The target is 2-succinyl-6-hydroxy-2,4-cyclohexadiene-1-carboxylate synthase from Enterobacterales, an enzyme of menaquinone biosynthesis. Its site is a largely helical surface of small and hydrophobic residues, bordered by charged loops.

Target sequence: MILHACWQGKRRPDRPVLVWLHGLLGSARDWQPVQSLLADWPQLAIDLPGHGGSQAHPVGGFEPLSENINQTLRRYHVGRYWLIGYSLGGRVALYHACRHAGSALQGLVVEGAHFGLNDPAQRQQRQAQDARWAEDFRTLPLAQTLDAWYRQPIFAGLTGQQRAALIAARSGNHPAAIAAMLQATSLSQQPCLLAELRHLQRPFSYFCGEHDQKFRQLAQQASLPCTPIPAAGHNAHRENPVAFAGLLAQRLHSEEH

Starting design, a 63-residue minibinder: MLTEEDLEEIRRIVRRRVRRPLLYLELRYKGKRVYVFYRLERGRIFIAPDAPEEPGKIYVVRP

Predicted structure:
């Protein structure tokens, strides 16, 4: 099955395609501010199942999702590419890079993504937490669930105005599709990918907002270098797109030389 | 908020520092951080203020 995606920029044999995966409640359009700063790369932003133009797309776990990503890349004739993913999309990108990407993948960047839980008790707690969120999406008014979602500790840095803008921006989501995707791609269902990531034969960067203490600490505990995005919390590409694009471009340029 | 005068001054700083096809800088300007991204192929300087009241704000200036 082909996922909905938005292509921009002209193909260039000397440059890889930048492939973008959004987070929960987002869409391909979330990347537009960063993409506009990188307009001389060809770019493909994908709508994940249950989101944006893929709202009616069947929801499976990480395996069928990686297959759908590869099918979508083939449909757009993507050869060499870098995969960039945020939060949920970062976890999907990790899984894809470690298990399904093959030689076409030239590099991986993840923003605020968890590598997976090893502890069965932590997995069980996360499964229960995600099930409660999924039930709220199915049964409560969307605006109410979105308000609660953006009051989680990882979003503590949002002002009231920022939170209201996010709630409004996410109001077009289909709650049942979001609930299905949340459960199918729950962190409790993800393998722990840290060992596989350490053996990845491609460039890897972990991007994290400077104020995203949880994920900065996660990268530190995993002994992975973290590229802090200044003046930003968890959703750093939204909160400082200039720094995000600039640091990404520096990474892309360093791999050309 | 950065004024047009501020943007012009930042442009001059960027022009003195550009040495490669792209440049990313974190500047201290009037006691605050400013984030700058410039790419020669596009001929545009992108500037973000450290302004929490306007998250994600981008100014665009000609080089």
């Amino acid at each position: 099955m082909i996922l909905h995606a938005c292509w921009q920029g002209k193909r260039r044999p000397d440059r890889p395609v930048l492939v973008w995966l959004h987070g929960l409640l987002g869409s391909a359009r979330d990347w537009q501010p960063v993409q506009s700063l990188l307009a001389d790369w060809p770019q493909l932003a994908i709508d994940l199942p249950g989101h944006g133009g893929s709202q009616a797309h069947p929801v499976g776990g990480f395996e069928p999702l990686s297959e759908n990503i590869n099918q979508t890349l083939r449909r757009y004739h993507v050869g060499r590419y870098w995969l960039i993913g945020y939060s949920l999309g970062g976890r999907v990108a990790l899984y894809h890079a470690c298990r399904h990407a093959g030689s076409a993948l030239q590099g991986l960047v993840v923003e605020g993504a968890h590598f997976g839980l090893n502890d069965p008790a932590q997995r069980q707690q996360r499964q229960a937490q995600d099930a409660r969120w999924a039930e709220d999406f199915r049964t409560l008014p969307l605006a109410q669930t979105l308000d609660a979602w953006y009051r989680q500790p990882i979003f503590a840095g949002l002002t009231g105005q920022q939170r209201a803008a996010l709630i409004a921006a996410r109001s077009g989501n289909h709650p049942a599709a979001i609930a299905a995707m949340l459960q199918a791609t729950s962190l409790s269902q993800q393998p722990c990918l840290l060992a596989e990531l350490r053996h990845l034969q491609r460039p890897f960067s972990y991007f994290c907002g400077e104020h995203d203490q949880k994920f900065r600490q996660l990268a530190q505990q995993a002994s992975l270098p973290c590229t802090p995005i200044p003046a930003a919390g968890h959703n750093a590409h939204r909160e400082n797109p200039v720094a995000f694009a600039g640091l990404l471009a520096q990474r892309l340029h360093s791999e050309e030389h | 908020m950065l004024t047009e005068e501020d943007l012009e001054e930042i442009r001059r700083i960027v022009r003195r520092r550009v040495r490669r096809p792209l440049l990313y800088l974190e500047l201290r300007y009037k006691g605050k951080r400013v984030y700058v991204f410039y790419r020669l192929e596009r001929g545009r300087i992108f500037i973000a203020p450290d302004a929490p009241e306007e998250p994600g704000k981008i100014y665009v200036v000609r080089p």

The binder lays three strands and their loops against target residues 241 to 253 and the neighboring stretch around L37. All structures and outcomes here are computed predictions, not laboratory measurements.

The first candidate changes Y to R at position 24, where the binder's tyrosine lies against target A243, G246, L247 and Q250. It ranks far lower than the start, which remains the running best. No reliable complex is predicted, probably because a flexible, charged side chain cannot replace a ring on this mostly nonpolar patch.

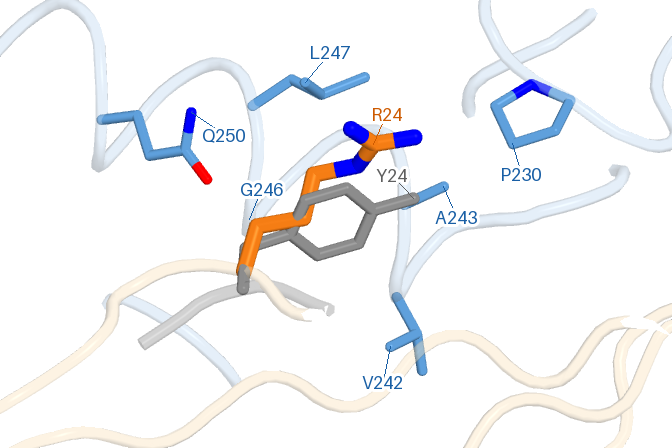
Y (gray) to R (orange) at position 24, overlaid on the earlier pose, with target A243, G246, L247 and Q250 in blue. Throughout, dashed lines are the polar contacts of just the one model drawn; the text follows the consensus of the predictions, so the two can differ.

Substituting P to I at position 55 alters a loop residue that touches target Q162. Predicted binding is stronger, and this becomes the running best. I55 keeps Q162 and adds target E239, while binder I58 gains target L37. Longer reach or a less constrained backbone may let the loop settle more closely.

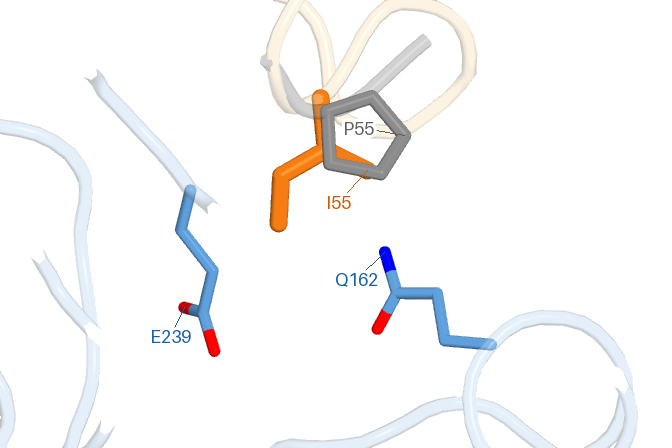
P to I at position 55, with target Q162 and E239.

Y to I at position 24 replaces the tyrosine covering target A243, G246, L247 and Q250, which here also makes a backbone hydrogen bond with Q250. Predicted affinity is much lower. Isoleucine loses A243 and the hydrogen bond, and binder E41 loses its salt bridge to target R15. Together with the arginine result, this suggests that the patch needs a broad aromatic face.

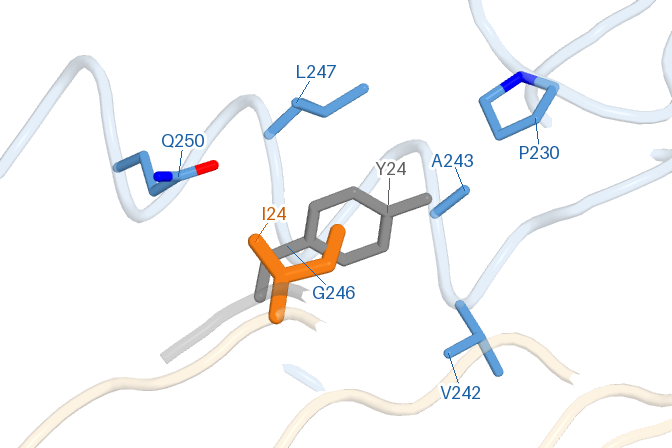
Y to I at position 24, with target A243, G246, L247 and Q250.

On the first strand, E to D at position 26 shortens a side chain that only grazes target P230. The rank is essentially unchanged, and E26 stays. Aspartate makes no persistent target contact, so there was apparently little to lose.

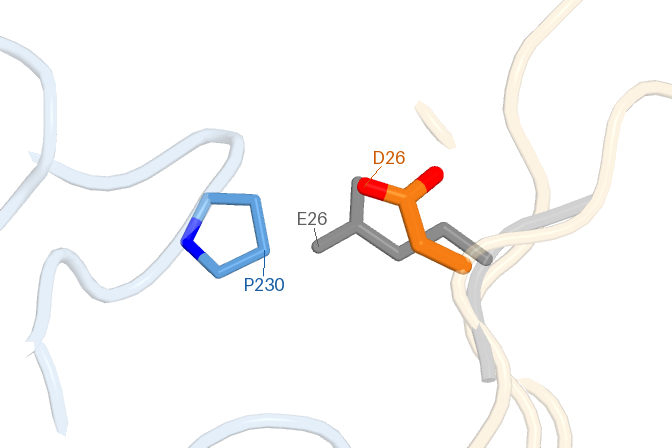
E to D at position 26, beside target P230.

Binder E41 forms a salt bridge with target R15 but sits near the like charge of target D40. Changing E to Y at position 41 is predicted to be tolerated, without displacing the running best. Tyrosine rests against D40, while the R15 bridge and another between binder R33 and target E210 disappear. New packing and reduced repulsion may offset those losses.

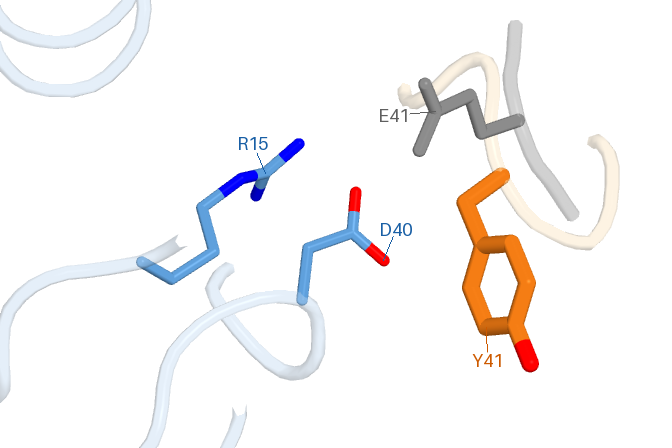
E to Y at position 41, with target R15 and D40.

I to V at position 58 trims a loop residue touching target L37, P241 and V242. The candidate ranks about level, and I58 is retained. Valine holds only V242, suggesting that the other contacts contribute little.

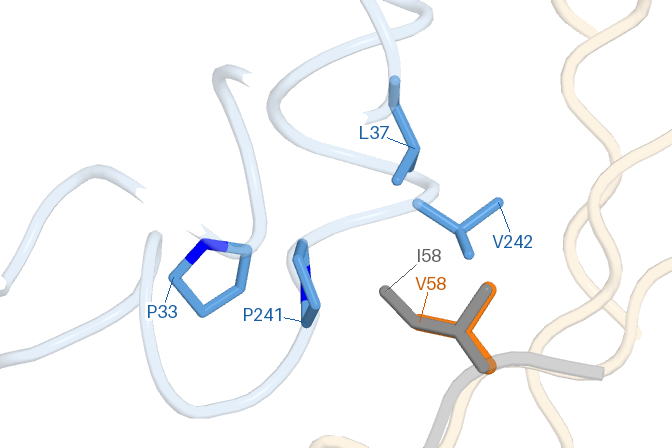
I to V at position 58, with target P33, L37, P241 and V242.

R to L at position 42 replaces a loop arginine that merely brushes target D40. This candidate ranks higher and is carried forward. Leucine meets target L37, A39 and D40; elsewhere, binder L22 gains target W41 and binder I58 releases L37. A compact nonpolar side chain probably suits this partly hydrophobic edge better than a long, charged one.

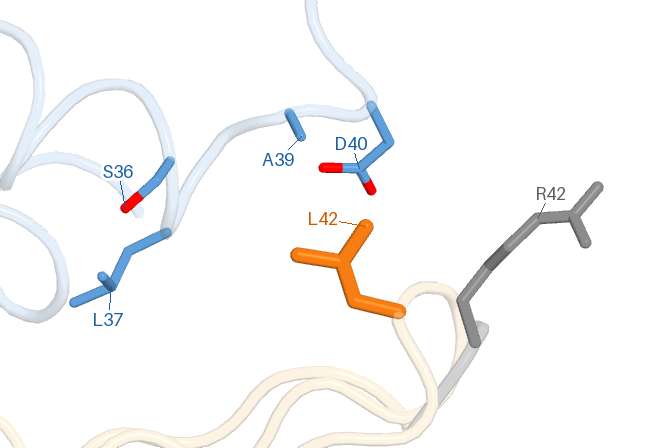
R to L at position 42, with target S36, L37, A39 and D40.

On the second strand, F to W at position 37 enlarges a ring seated among target L37, L38, A245, G246 and A249. The substitution is predicted to be severely damaging. Tryptophan hydrogen bonds to the backbone of L37 but loses L38, and binder L22 and L42 lose target W41 and L37, respectively. The larger ring likely disturbs a close fit, at a cost the hydrogen bond cannot repay.

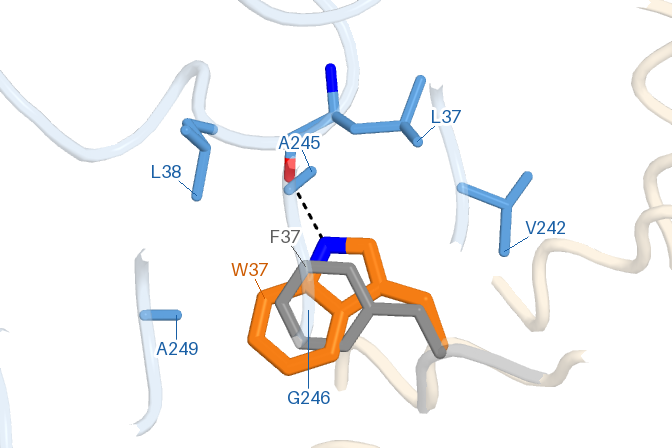
F to W at position 37, with target L37, L38, A245, G246 and A249.

From the third strand, binder F46 spans target L37 and V242. With F to L at position 46, predicted binding is far weaker. Leucine reaches only L37, and binder L22, E41 and L42 also lose packing. It seems too short to bridge the two target segments.

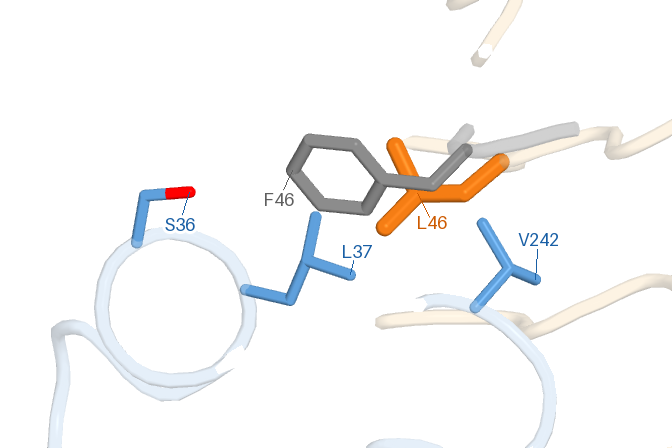
F to L at position 46, with target S36, L37 and V242.

G to W at position 56 adds a side chain where the binder's backbone hydrogen bonds to that of target E239. The candidate ranks far lower. Tryptophan touches target R238, but the hydrogen bond is gone, and other losses include the contact of binder F46 with target V242. Glycine's small size or backbone freedom probably permits the loop's close approach.

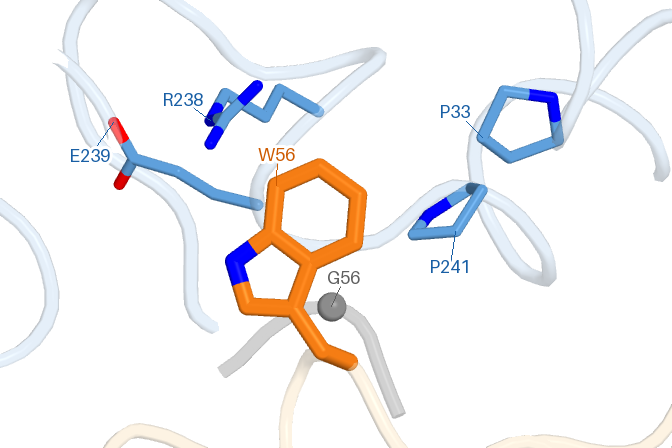
G to W at position 56, with target P33, R238, E239 and P241.

A to S at position 48 adds a hydroxyl to a strand residue resting on target V242. This is expected to hurt greatly. The variant cannot be placed on the target with confidence, perhaps because burying a polar group against valine is costly.

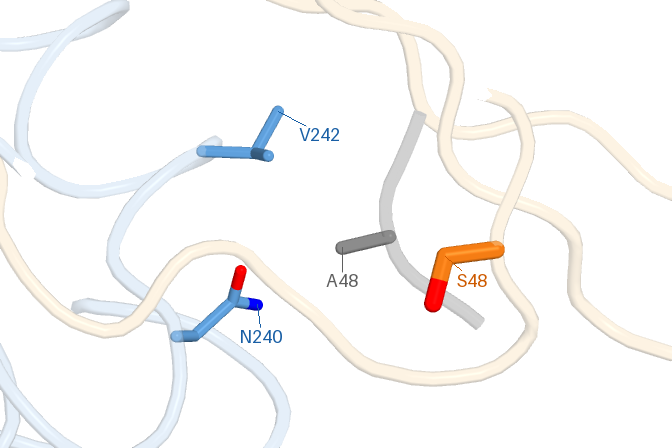
A to S at position 48, overlaid on the earlier pose, with target N240 and V242.

L to Y at position 42 exchanges the leucine that contacts target L37, A39 and D40. Predicted affinity is lower, so L42 stays. Tyrosine retains only A39, suggesting that it, like arginine, fits this edge less well than the compact leucine.

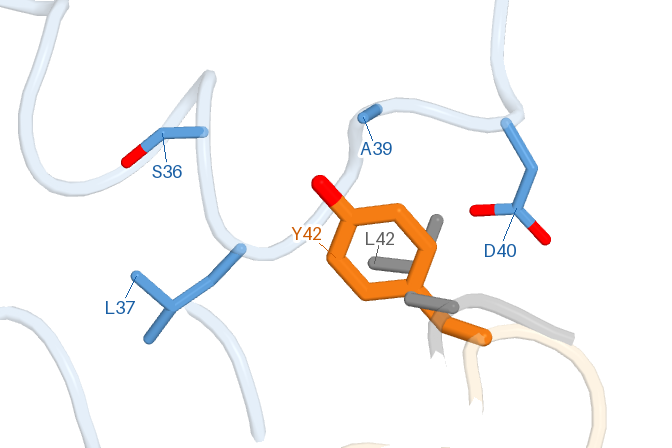
L to Y at position 42, with target S36, L37, A39 and D40.

A to V at position 48 puts a branched side chain in place of the methyl group facing target V242. The candidate ranks far below the running best. No dependable binding arrangement emerges, possibly because branching next to the backbone crowds a tight space.

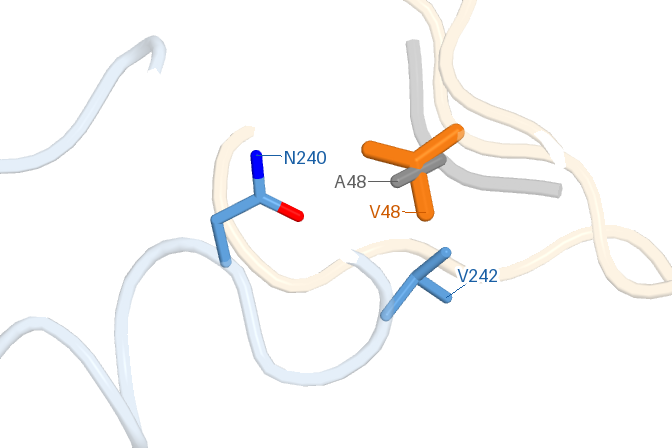
A to V at position 48, with target N240 and V242.

F to V at position 46 removes the ring linking target L37 and V242. Predicted binding is much weaker, and the binder's placement is uncertain. As with leucine, a smaller aliphatic residue appears unable to cover the same ground.

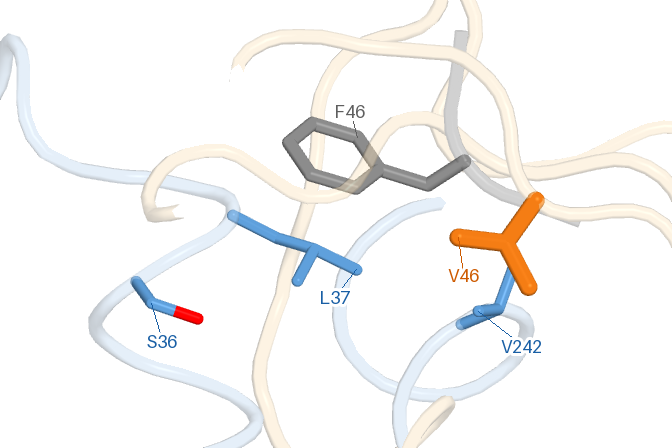
F to V at position 46, overlaid on the earlier pose, with target S36, L37 and V242.

L to Q at position 23 changes a first-strand residue with no lasting target contact. The substitution is predicted to be advantageous and joins the running best. Glutamine does not engage the target either, so the contacts do not explain the gain.

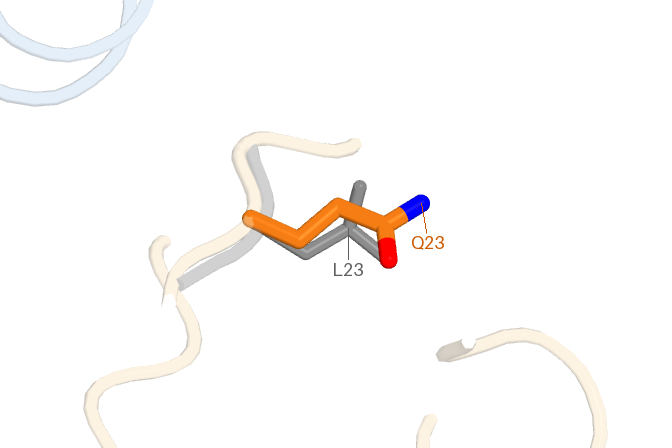
L to Q at position 23, with no target residue near enough to draw.

A to L at position 48 lengthens the side chain that meets target V242. The candidate ranks lower and is not kept. Leucine touches target N240 and V242, but binder Y24, F46 and I55 lose target Q250, V242 and E239, respectively. Alanine seems to seat the surrounding interface best, although size alone cannot be the reason, since leucine costs less than serine or valine.

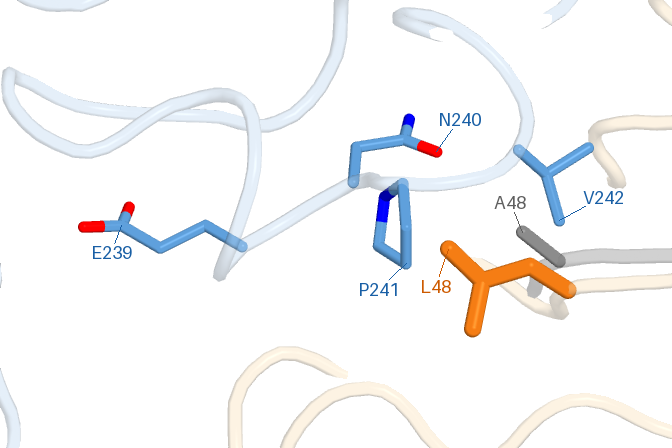
A to L at position 48, with target E239, N240, P241 and V242.

The best design overall combines L to Q at position 23, R to L at position 42 and P to I at position 55. It ranks far higher than the start, and its interface is predicted with confidence.

Final sequence: MLTEEDLEEIRRIVRRRVRRPLQYLELRYKGKRVYVFYRLELGRIFIAPDAPEEIGKIYVVRP

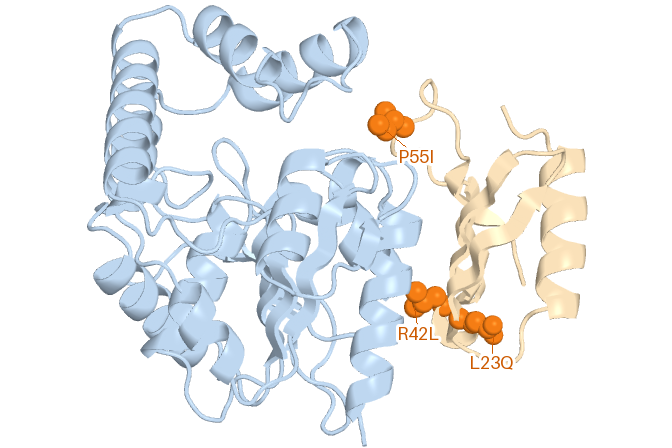
The final complex, with the target pale blue, the binder pale orange and side chains that differ from the start as orange spheres.

For this target, the predictions favor a binder whose strands present a closely fitted aromatic core: Y24 over target G246 and L247, F37 between target L38 and the helix bearing A245, and F46 across target L37 and V242. They also favor keeping binder A48 against target V242 and binder G56 at the backbone of target E239. At the loop edges, medium-sized aliphatic residues, L42 and I55, are expected to help, and glutamine is preferred to leucine at position 23 for reasons that remain unclear. Binder positions 26, 41 and 58 tolerate the substitutions tried. The predictions argue against giving up the rings at positions 24 and 46, enlarging the ring at 37, placing arginine or tyrosine at 42, adding polarity or bulk at 48, and putting a large side chain at 56.